Antibody variants against a bacterial UPF0033 domain-containing protein

Target sequence: MPADIHCDAELDASGLNCPLPLLKAKLELNRLASGQVLKVIATDAGSQRDFRAFAELAGHQLLREEADQGQYRYWLRKK

Starting antibody Fv: VH: QVQLQESGPGLVKPSETLSLTCTVSGFSGRYYFFHWVRQAPGKGLEWLGVITLNGFTIYNTPFTSRLTISVDTSKNQFSLKLSSVTAADTAVYYCARTDLDDNYHWGQGTLVTVSS VL: EIVLTQSPDFQSVTPKEKVTITCRASQSVYKTLHWYQQKPDQSPKLLIKHTNELLSGIPSRFSGSGSGTDFTLTINSLEAEDAATYYCQQSWNYSLTFGQGTKLEIK

Co-folded model of the target and the binder:
Amino acid sequence: MPADIHCDAELDASGLNCPLPLLKAKLELNRLASGQVLKVIATDAGSQRDFRAFAELAGHQLLREEADQGQYRYWLRKK
Amino acid sequence: QVQLQESGPGLVKPSETLSLTCTVSGFSGRYYFFHWVRQAPGKGLEWLGVITLNGFTIYNTPFTSRLTISVDTSKNQFSLKLSSVTAADTAVYYCARTDLDDNYHWGQGTLVTVSS
Amino acid sequence: EIVLTQSPDFQSVTPKEKVTITCRASQSVYKTLHWYQQKPDQSPKLLIKHTNELLSGIPSRFSGSGSGTDFTLTINSLEAEDAATYYCQQSWNYSLTFGQGTKLEIK
Repeated sequence: MPADIHCDAELDASGLNCPLPLLKAKLELNRLASGQVLKVIATDAGSQRDFRAFAELAGHQLLREEADQGQYRYWLRKK
Repeated sequence: QVQLQESGPGLVKPSETLSLTCTVSGFSGRYYFFHWVRQAPGKGLEWLGVITLNGFTIYNTPFTSRLTISVDTSKNQFSLKLSSVTAADTAVYYCARTDLDDNYHWGQGTLVTVSS
Repeated sequence: EIVLTQSPDFQSVTPKEKVTITCRASQSVYKTLHWYQQKPDQSPKLLIKHTNELLSGIPSRFSGSGSGTDFTLTINSLEAEDAATYYCQQSWNYSLTFGQGTKLEIK
């Protein structure tokens, strides 16, 4: 059983359409130090592809993603 | 490597519409942002606006009534239209691409002169 | 609107000297402050992103520091090819703004 993932900041992007959840997450990560973790909550199903790609493109680590009845949650560790 | 090239008329008459196109090698990418920036002779850089591939735009406030930025993914291009131009719109116009990690790639710039 | 004010507007500098350029933001931009170099008749070139992240291929004599509202670009030992205009730029709210520029000349 993996332990709960610590997060240093949380962004609630619920109800926002592409590309706003991604843009807001990018801005929040710019405020964090290397190794810190941002949790993002989104409701746009397209966000799963977007946050996977964001992590890969910017070099952040996607530690966990969850999906539950139209709510999506992502934990990103800043490179 | 990514290359951006501005094109369009170098001379535009006052009150008409300035129209420019930027052709981008390395255009394909879901997470690129495409900007227009200008620089009047002897002046600093002025950001005009940005567009994403899915058409989301943000315009710099002074330009919201005159500026349209558009994208044509079939041609790997994005475009600028600035209406009702005056001599104050004379500038070198740059296009640029950014990504989610704030890497910027700039075109060479094209001078547009607004003159009768 | 976020206004960036650079200092000085102009500086004439002897090679090998240390050069410091400052940028002050009218409100906090956290660390989303970038530095550009522009040589005559060329497009702007990104030197430093996110306050202090030096881009690949940029000489190590360039460095950046600061946070919030006060930022500094440093050229530790000026070379002749560093004669250019330097701009700070913020991207905090995607309504990008640039500083007015600092022109460096070699004399």

The site is a mostly helical surface where hydrophobic residues, including Leu22, Leu23, Phe54 and Leu57, lie alongside charged ones such as Lys26, Arg31, Asp50 and Lys79. Antibody residues are marked HC (heavy chain) or LC (light chain) and numbered sequentially along each chain; unmarked residues belong to the target. All structures and outcomes here are computed, and none has been measured. Each variant is made from, and compared with, the best design so far, called the incumbent.

What happens with HC p.Asp102Asn + LC p.Tyr94Phe?

Result: Predicted binding is weaker. In the incumbent, HC Asp102 in CDR-H3 forms a salt bridge with Lys26, and LC Tyr94 in CDR-L3 lies against Leu23 and Leu27. Asparagine lacks the charge for that bridge, a plausible cause, but the variant cannot be placed reliably on the target.

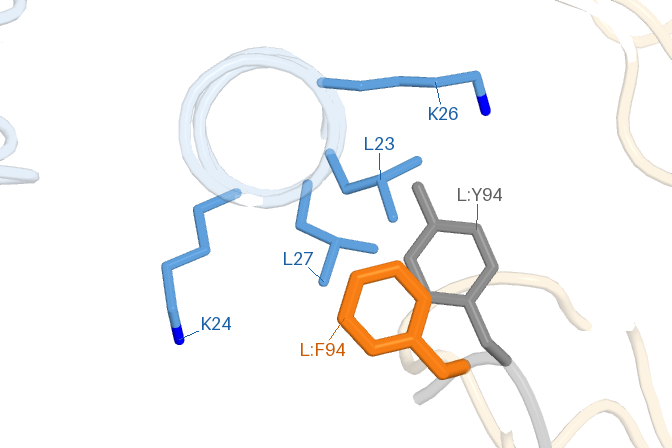
LC p.Tyr94Phe, with the old side chain gray, the new one orange, and target Leu23, Lys24, Lys26 and Leu27 blue. Dashes in these pictures mark polar contacts in a single prediction; a bond that most other predictions lack is treated as absent in the text.

How does HC p.Asp102Tyr + LC p.His50Thr + LC p.Tyr94Phe fare?

Result: The set is predicted to destabilize the complex greatly. The charge facing Lys26 is again removed, while LC His50 in CDR-H3's partner chain had no steady target contact to lose. With the new geometry uncertain, the cost cannot be divided among the replacements.

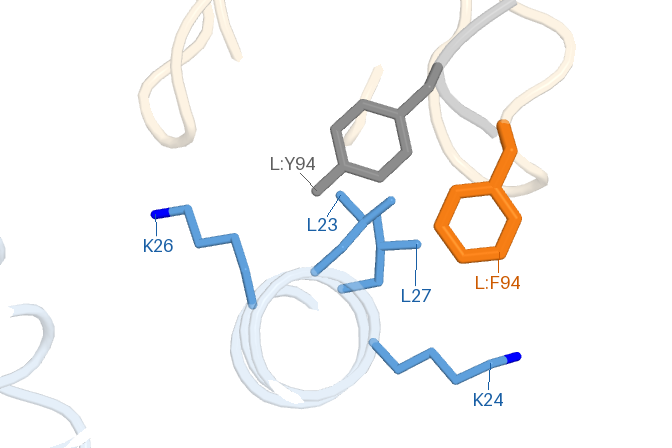
LC p.Tyr94Phe beside target Leu23 and Leu27.

What about HC p.Leu100His + LC p.Tyr94Arg?

Result: Predicted binding is much weaker. HC Leu100 in CDR-H3 rests on Leu22 and Phe54, and LC Tyr94 also covers leucines. No dependable structure emerges, but polar histidine and charged arginine probably suit these oily surfaces poorly.

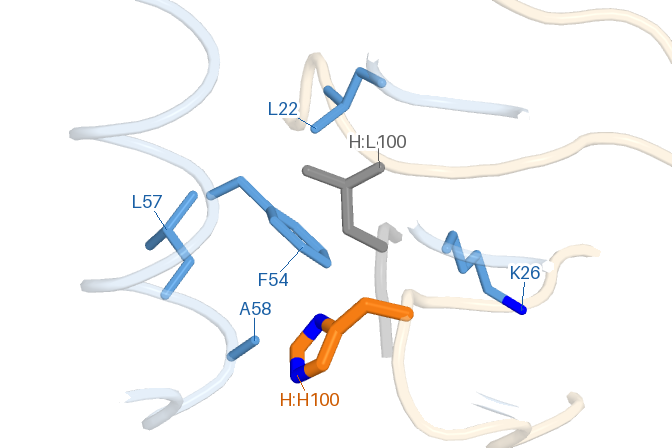
HC p.Leu100His near target Leu22, Phe54 and Leu57.

What follows from HC p.Leu100Ile + HC p.Asp101Thr?

Result: Predicted binding is about the same, so the incumbent stays. HC Ile100 retains Leu22 and Phe54 and adds Lys26. HC Thr101 still touches Ala58 but gives up the aspartate's salt bridge to Lys79, while CDR-H2 gains contacts with Cys18 and Pro19. Either that bridge is dispensable or the gains offset it.

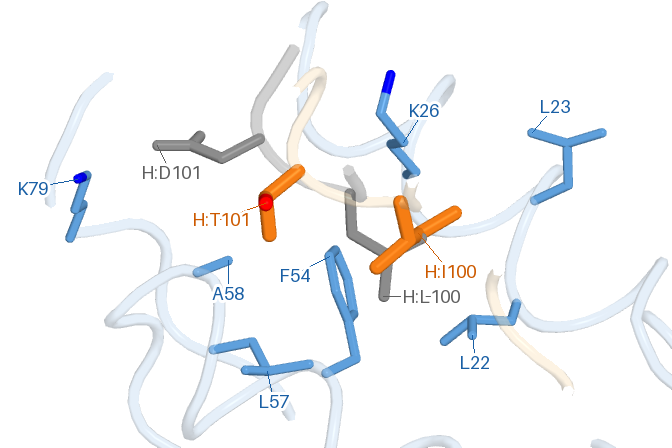
HC p.Leu100Ile + HC p.Asp101Thr with target Leu22, Phe54, Ala58 and Lys79.

How does HC p.Phe33Thr + HC p.Asn54Leu + HC p.Asp101Ile compare?

Result: Predicted stability is essentially unchanged, and the set is not kept. HC Thr33 meets Leu23 as phenylalanine did, and HC Leu54 settles against Pro19, which asparagine only grazed. HC Ile101 keeps Ala58 and trades the Lys79 bridge for Leu57, which HC Tyr31 releases. Again, that bridge looks replaceable.

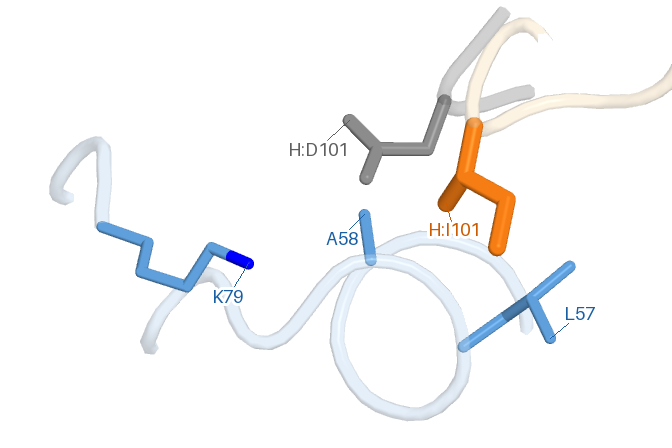
HC p.Asp101Ile with target Leu57, Ala58 and Lys79.

What does HC p.Asp101Arg + HC p.Asp102Thr + LC p.Tyr94Met do?

Result: Predicted binding is far weaker. Both aspartates that paired with target lysines disappear, as does the ring over Leu23 and Leu27. Arginine might also repel Lys79, though the bound arrangement is too uncertain to tell.

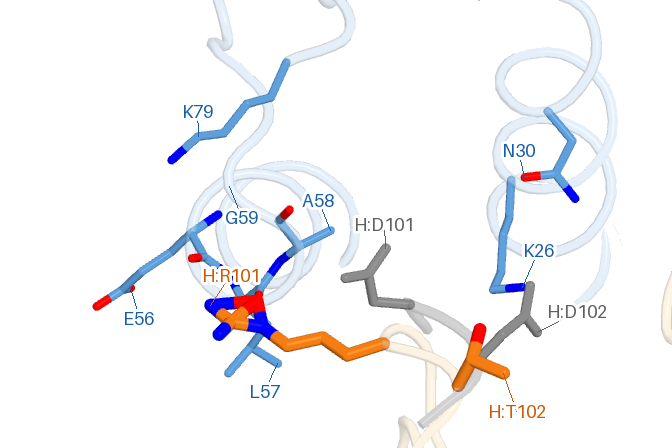
HC p.Asp101Arg + HC p.Asp102Thr near target Lys26, Ala58 and Lys79.

And HC p.Asp102Ser + LC p.Thr32Ile + LC p.Tyr94Phe?

Result: These replacements are predicted to destabilize the complex, and their contacts cannot be established. Serine cannot form the Lys26 salt bridge, and isoleucine removes a hydroxyl where LC Thr32 in CDR-L1 met the polar Asn30. Either could contribute.

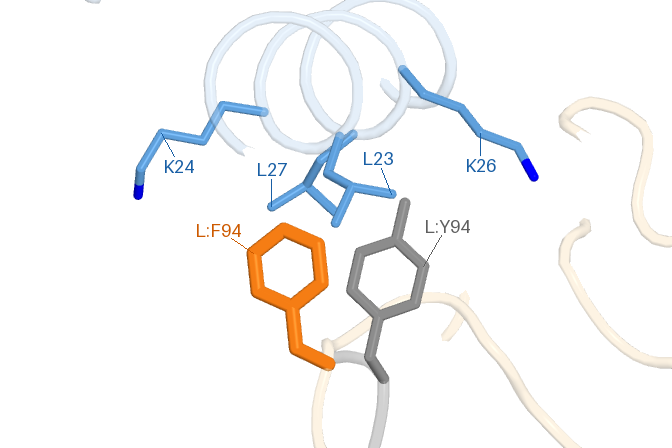
LC p.Tyr94Phe with target Leu23, Lys24, Lys26 and Leu27.

What would you expect of HC p.Tyr31Ser + HC p.Phe56Ile?

Result: Weaker binding is predicted. HC Tyr31 in CDR-H1 spans Leu22, Ala53 and Leu57 and hydrogen-bonds to Asp50, while HC Phe56 in CDR-H2 covers Pro19 and Leu20. Smaller side chains presumably leave some of this surface bare, although there is no trustworthy structure to check.

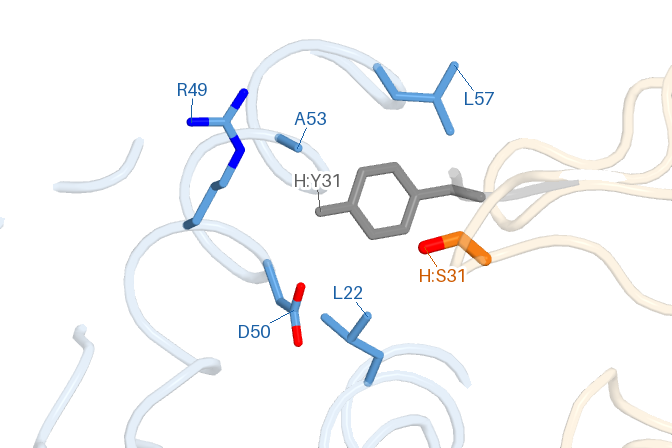
HC p.Tyr31Ser with target Leu22, Asp50, Ala53 and Leu57.

Where does HC p.Leu100Tyr + LC p.Tyr30Glu land?

Result: Predicted binding is weaker, with the antibody's placement unresolved. Tyrosine may crowd the space by Leu22 and Phe54. Glutamate could in principle pair with Arg31, but it removes the LC Tyr30 ring that leaned on that residue.

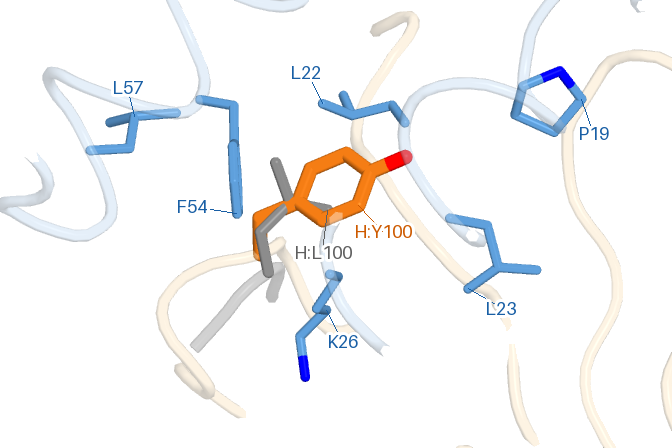
HC p.Leu100Tyr among target Leu22, Leu23, Phe54 and Leu57.

What happens with LC p.Trp92Phe?

Result: The replacement is predicted to stabilize the complex greatly, and this variant becomes the incumbent. Tryptophan at this CDR-L3 position lay against Arg31. Phenylalanine keeps that contact, adds packing against Asn30, and makes a backbone hydrogen bond to it. Elsewhere, HC Asn54 gains a hydrogen bond to the Cys18 backbone, and HC Asp99 takes over Leu57 from HC Tyr31. The smaller ring may let the loop sit closer to the helix.

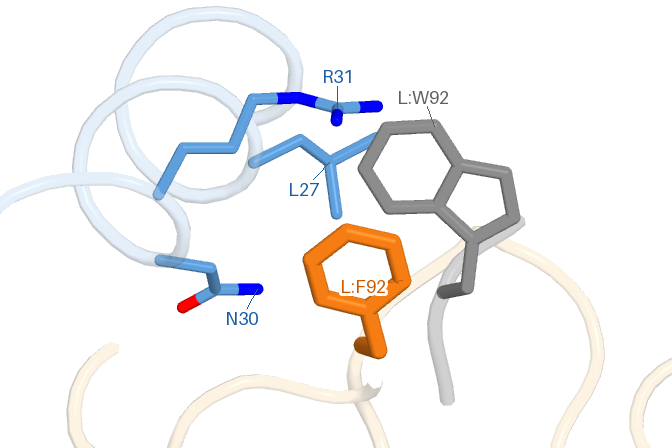
LC p.Trp92Phe with target Leu27, Asn30 and Arg31.

How does HC p.Asp101Trp fare?

Result: Predicted binding is much weaker, so aspartate stays. Tryptophan reaches Phe54 and Leu57 as well as Ala58, but the Lys79 bridge goes, HC Leu100 loses Phe54, and HC Asp99 loses Leu57. New HC Arg30 contacts with Cys18, Gly46 and Asp50 evidently do not compensate. Since variants with threonine or isoleucine here held level without the bridge, bulk displacing the neighbors is the likelier cause.

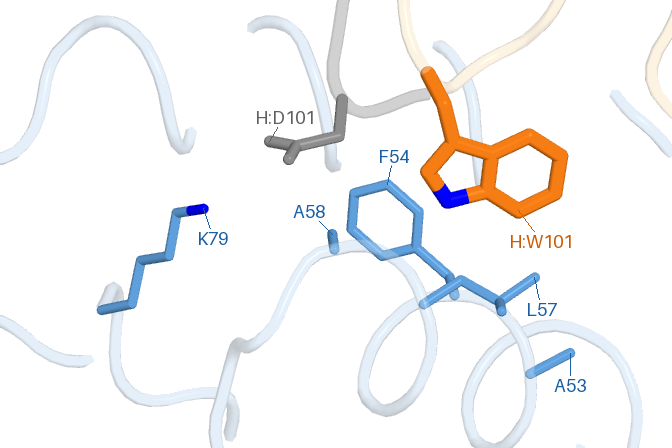
HC p.Asp101Trp with target Phe54, Leu57, Ala58 and Lys79.

What about HC p.Leu53Tyr + LC p.Tyr94Phe?

Result: Predicted binding is stronger, and both replacements are carried forward. LC Phe94 keeps Leu23 and Leu27 while shedding a hydrogen bond that tyrosine made to Lys24 in the incumbent. HC position 53 has no steady contact before or after. Leu57 passes back from HC Asp99 to HC Tyr31, and HC Leu100 loses a contact with Lys26. These shifts do not explain the gain. Still, the outcome suggests that earlier variants containing LC Phe94 suffered from their other replacements, which always removed HC Asp102.

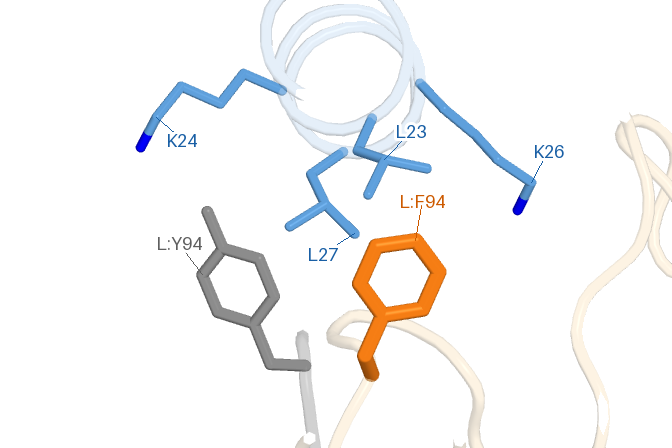
LC p.Tyr94Phe near target Leu23, Lys24 and Leu27.

What follows from HC p.Phe56Trp + HC p.Thr98Gln + LC p.Ser95His?

Result: Together they are predicted to stabilize the complex, and all enter the incumbent. HC Trp56 covers Leu20 and Leu23, as phenylalanine did just before. HC Gln98 brushes Lys26, where threonine had no steady contact, and LC position 95 still has none. The broader ring may bury the leucines better, but its contribution is not isolated.

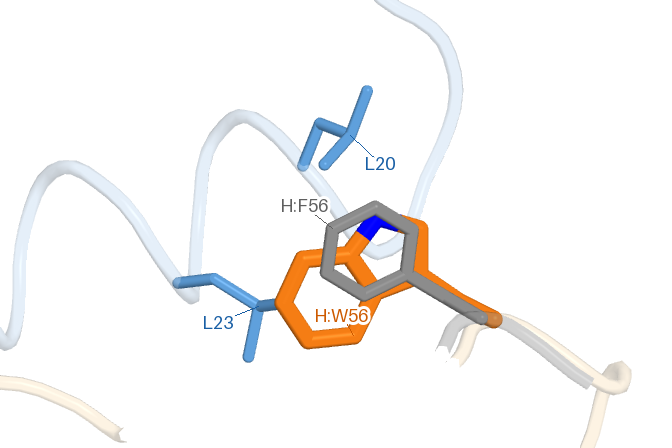
HC p.Phe56Trp with target Leu20 and Leu23.

How does HC p.Asn54His + HC p.Gly55Ala + LC p.Phe92Val compare?

Result: Predicted binding holds level, and the incumbent remains. HC His54 adds Cys18 to the existing Pro19 contact, while HC Ala55, like glycine, does not engage the target. LC Val92 loses the packing against Asn30 and Arg31 but preserves the backbone hydrogen bond. Elsewhere, HC Leu100 gains a backbone hydrogen bond to Lys26, LC Thr32 leaves Asn30, and HC Tyr53 loses a Pro19 contact present in the incumbent. Gains and losses may cancel.

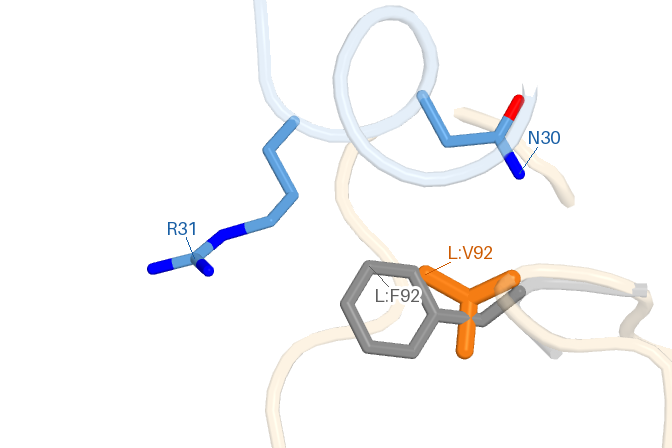
LC p.Phe92Val with target Asn30 and Arg31.

What does LC p.Phe92Arg do?

Result: Predicted stability is about the same, so phenylalanine stays. Arginine likewise gives up the packing and keeps the backbone bond to Asn30, while HC Leu100 gains a backbone bond to Lys26 and LC Asn93 meets Leu27. The Asn30 bond, which was absent with tryptophan, may matter more than side-chain packing here.

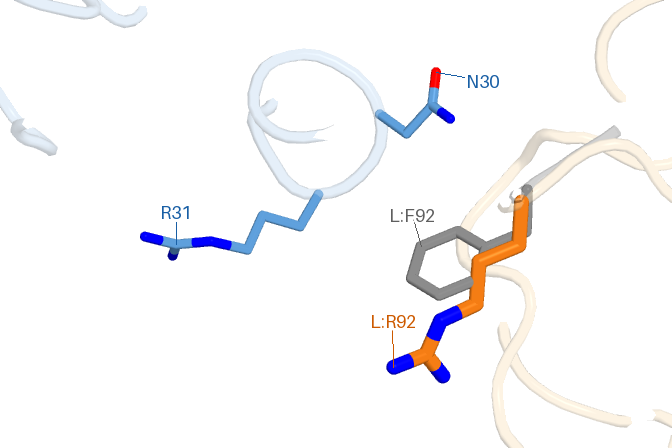
LC p.Phe92Arg with target Asn30 and Arg31.

The best design overall carries HC p.Leu53Tyr + HC p.Phe56Trp + HC p.Thr98Gln + LC p.Trp92Phe + LC p.Tyr94Phe + LC p.Ser95His. Its interface is modelled with confidence, and its predicted binding is much stronger than the starting antibody's.

Final sequences: VH: QVQLQESGPGLVKPSETLSLTCTVSGFSGRYYFFHWVRQAPGKGLEWLGVITYNGWTIYNTPFTSRLTISVDTSKNQFSLKLSSVTAADTAVYYCARQDLDDNYHWGQGTLVTVSS VL: EIVLTQSPDFQSVTPKEKVTITCRASQSVYKTLHWYQQKPDQSPKLLIKHTNELLSGIPSRFSGSGSGTDFTLTINSLEAEDAATYYCQQSFNFHLTFGQGTKLEIK

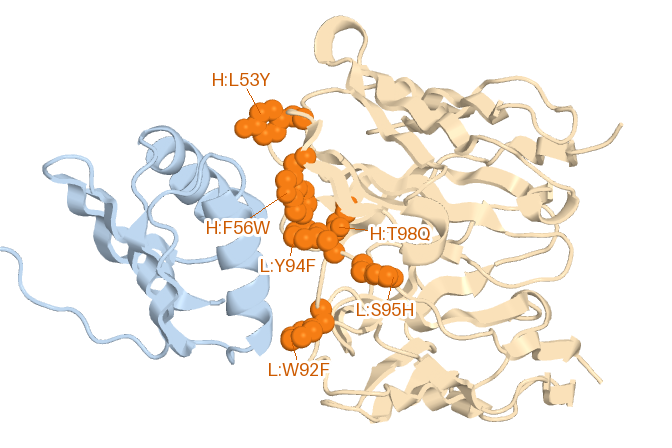
The whole final complex, with the target pale blue, the antibody pale orange, and side chains that differ from the start as orange spheres.

What, then, does this target want? The predictions favor hydrophobic cover for its helices: HC Tyr31 across Leu22, Ala53 and Leu57, leucine or isoleucine at HC 100 against Leu22 and Phe54, an aromatic ring at HC 56 over Leu20, and another at LC 94 over Leu23 and Leu27. Around these, they favor HC Asp102 paired with Lys26 and a residue at LC 92, such as phenylalanine, that permits the backbone bond to Asn30. HC Arg30 bridges to Asp50, though its importance was never tested.

The clearest things to avoid are tryptophan at LC 92 and at HC 101, where aspartate, threonine and isoleucine all appear acceptable. With less certainty, because the replacements came in groups, the predictions also disfavor removing the charge at HC 102, shrinking HC 31 and HC 56 together, and placing histidine or tyrosine at HC 100 or arginine at LC 94.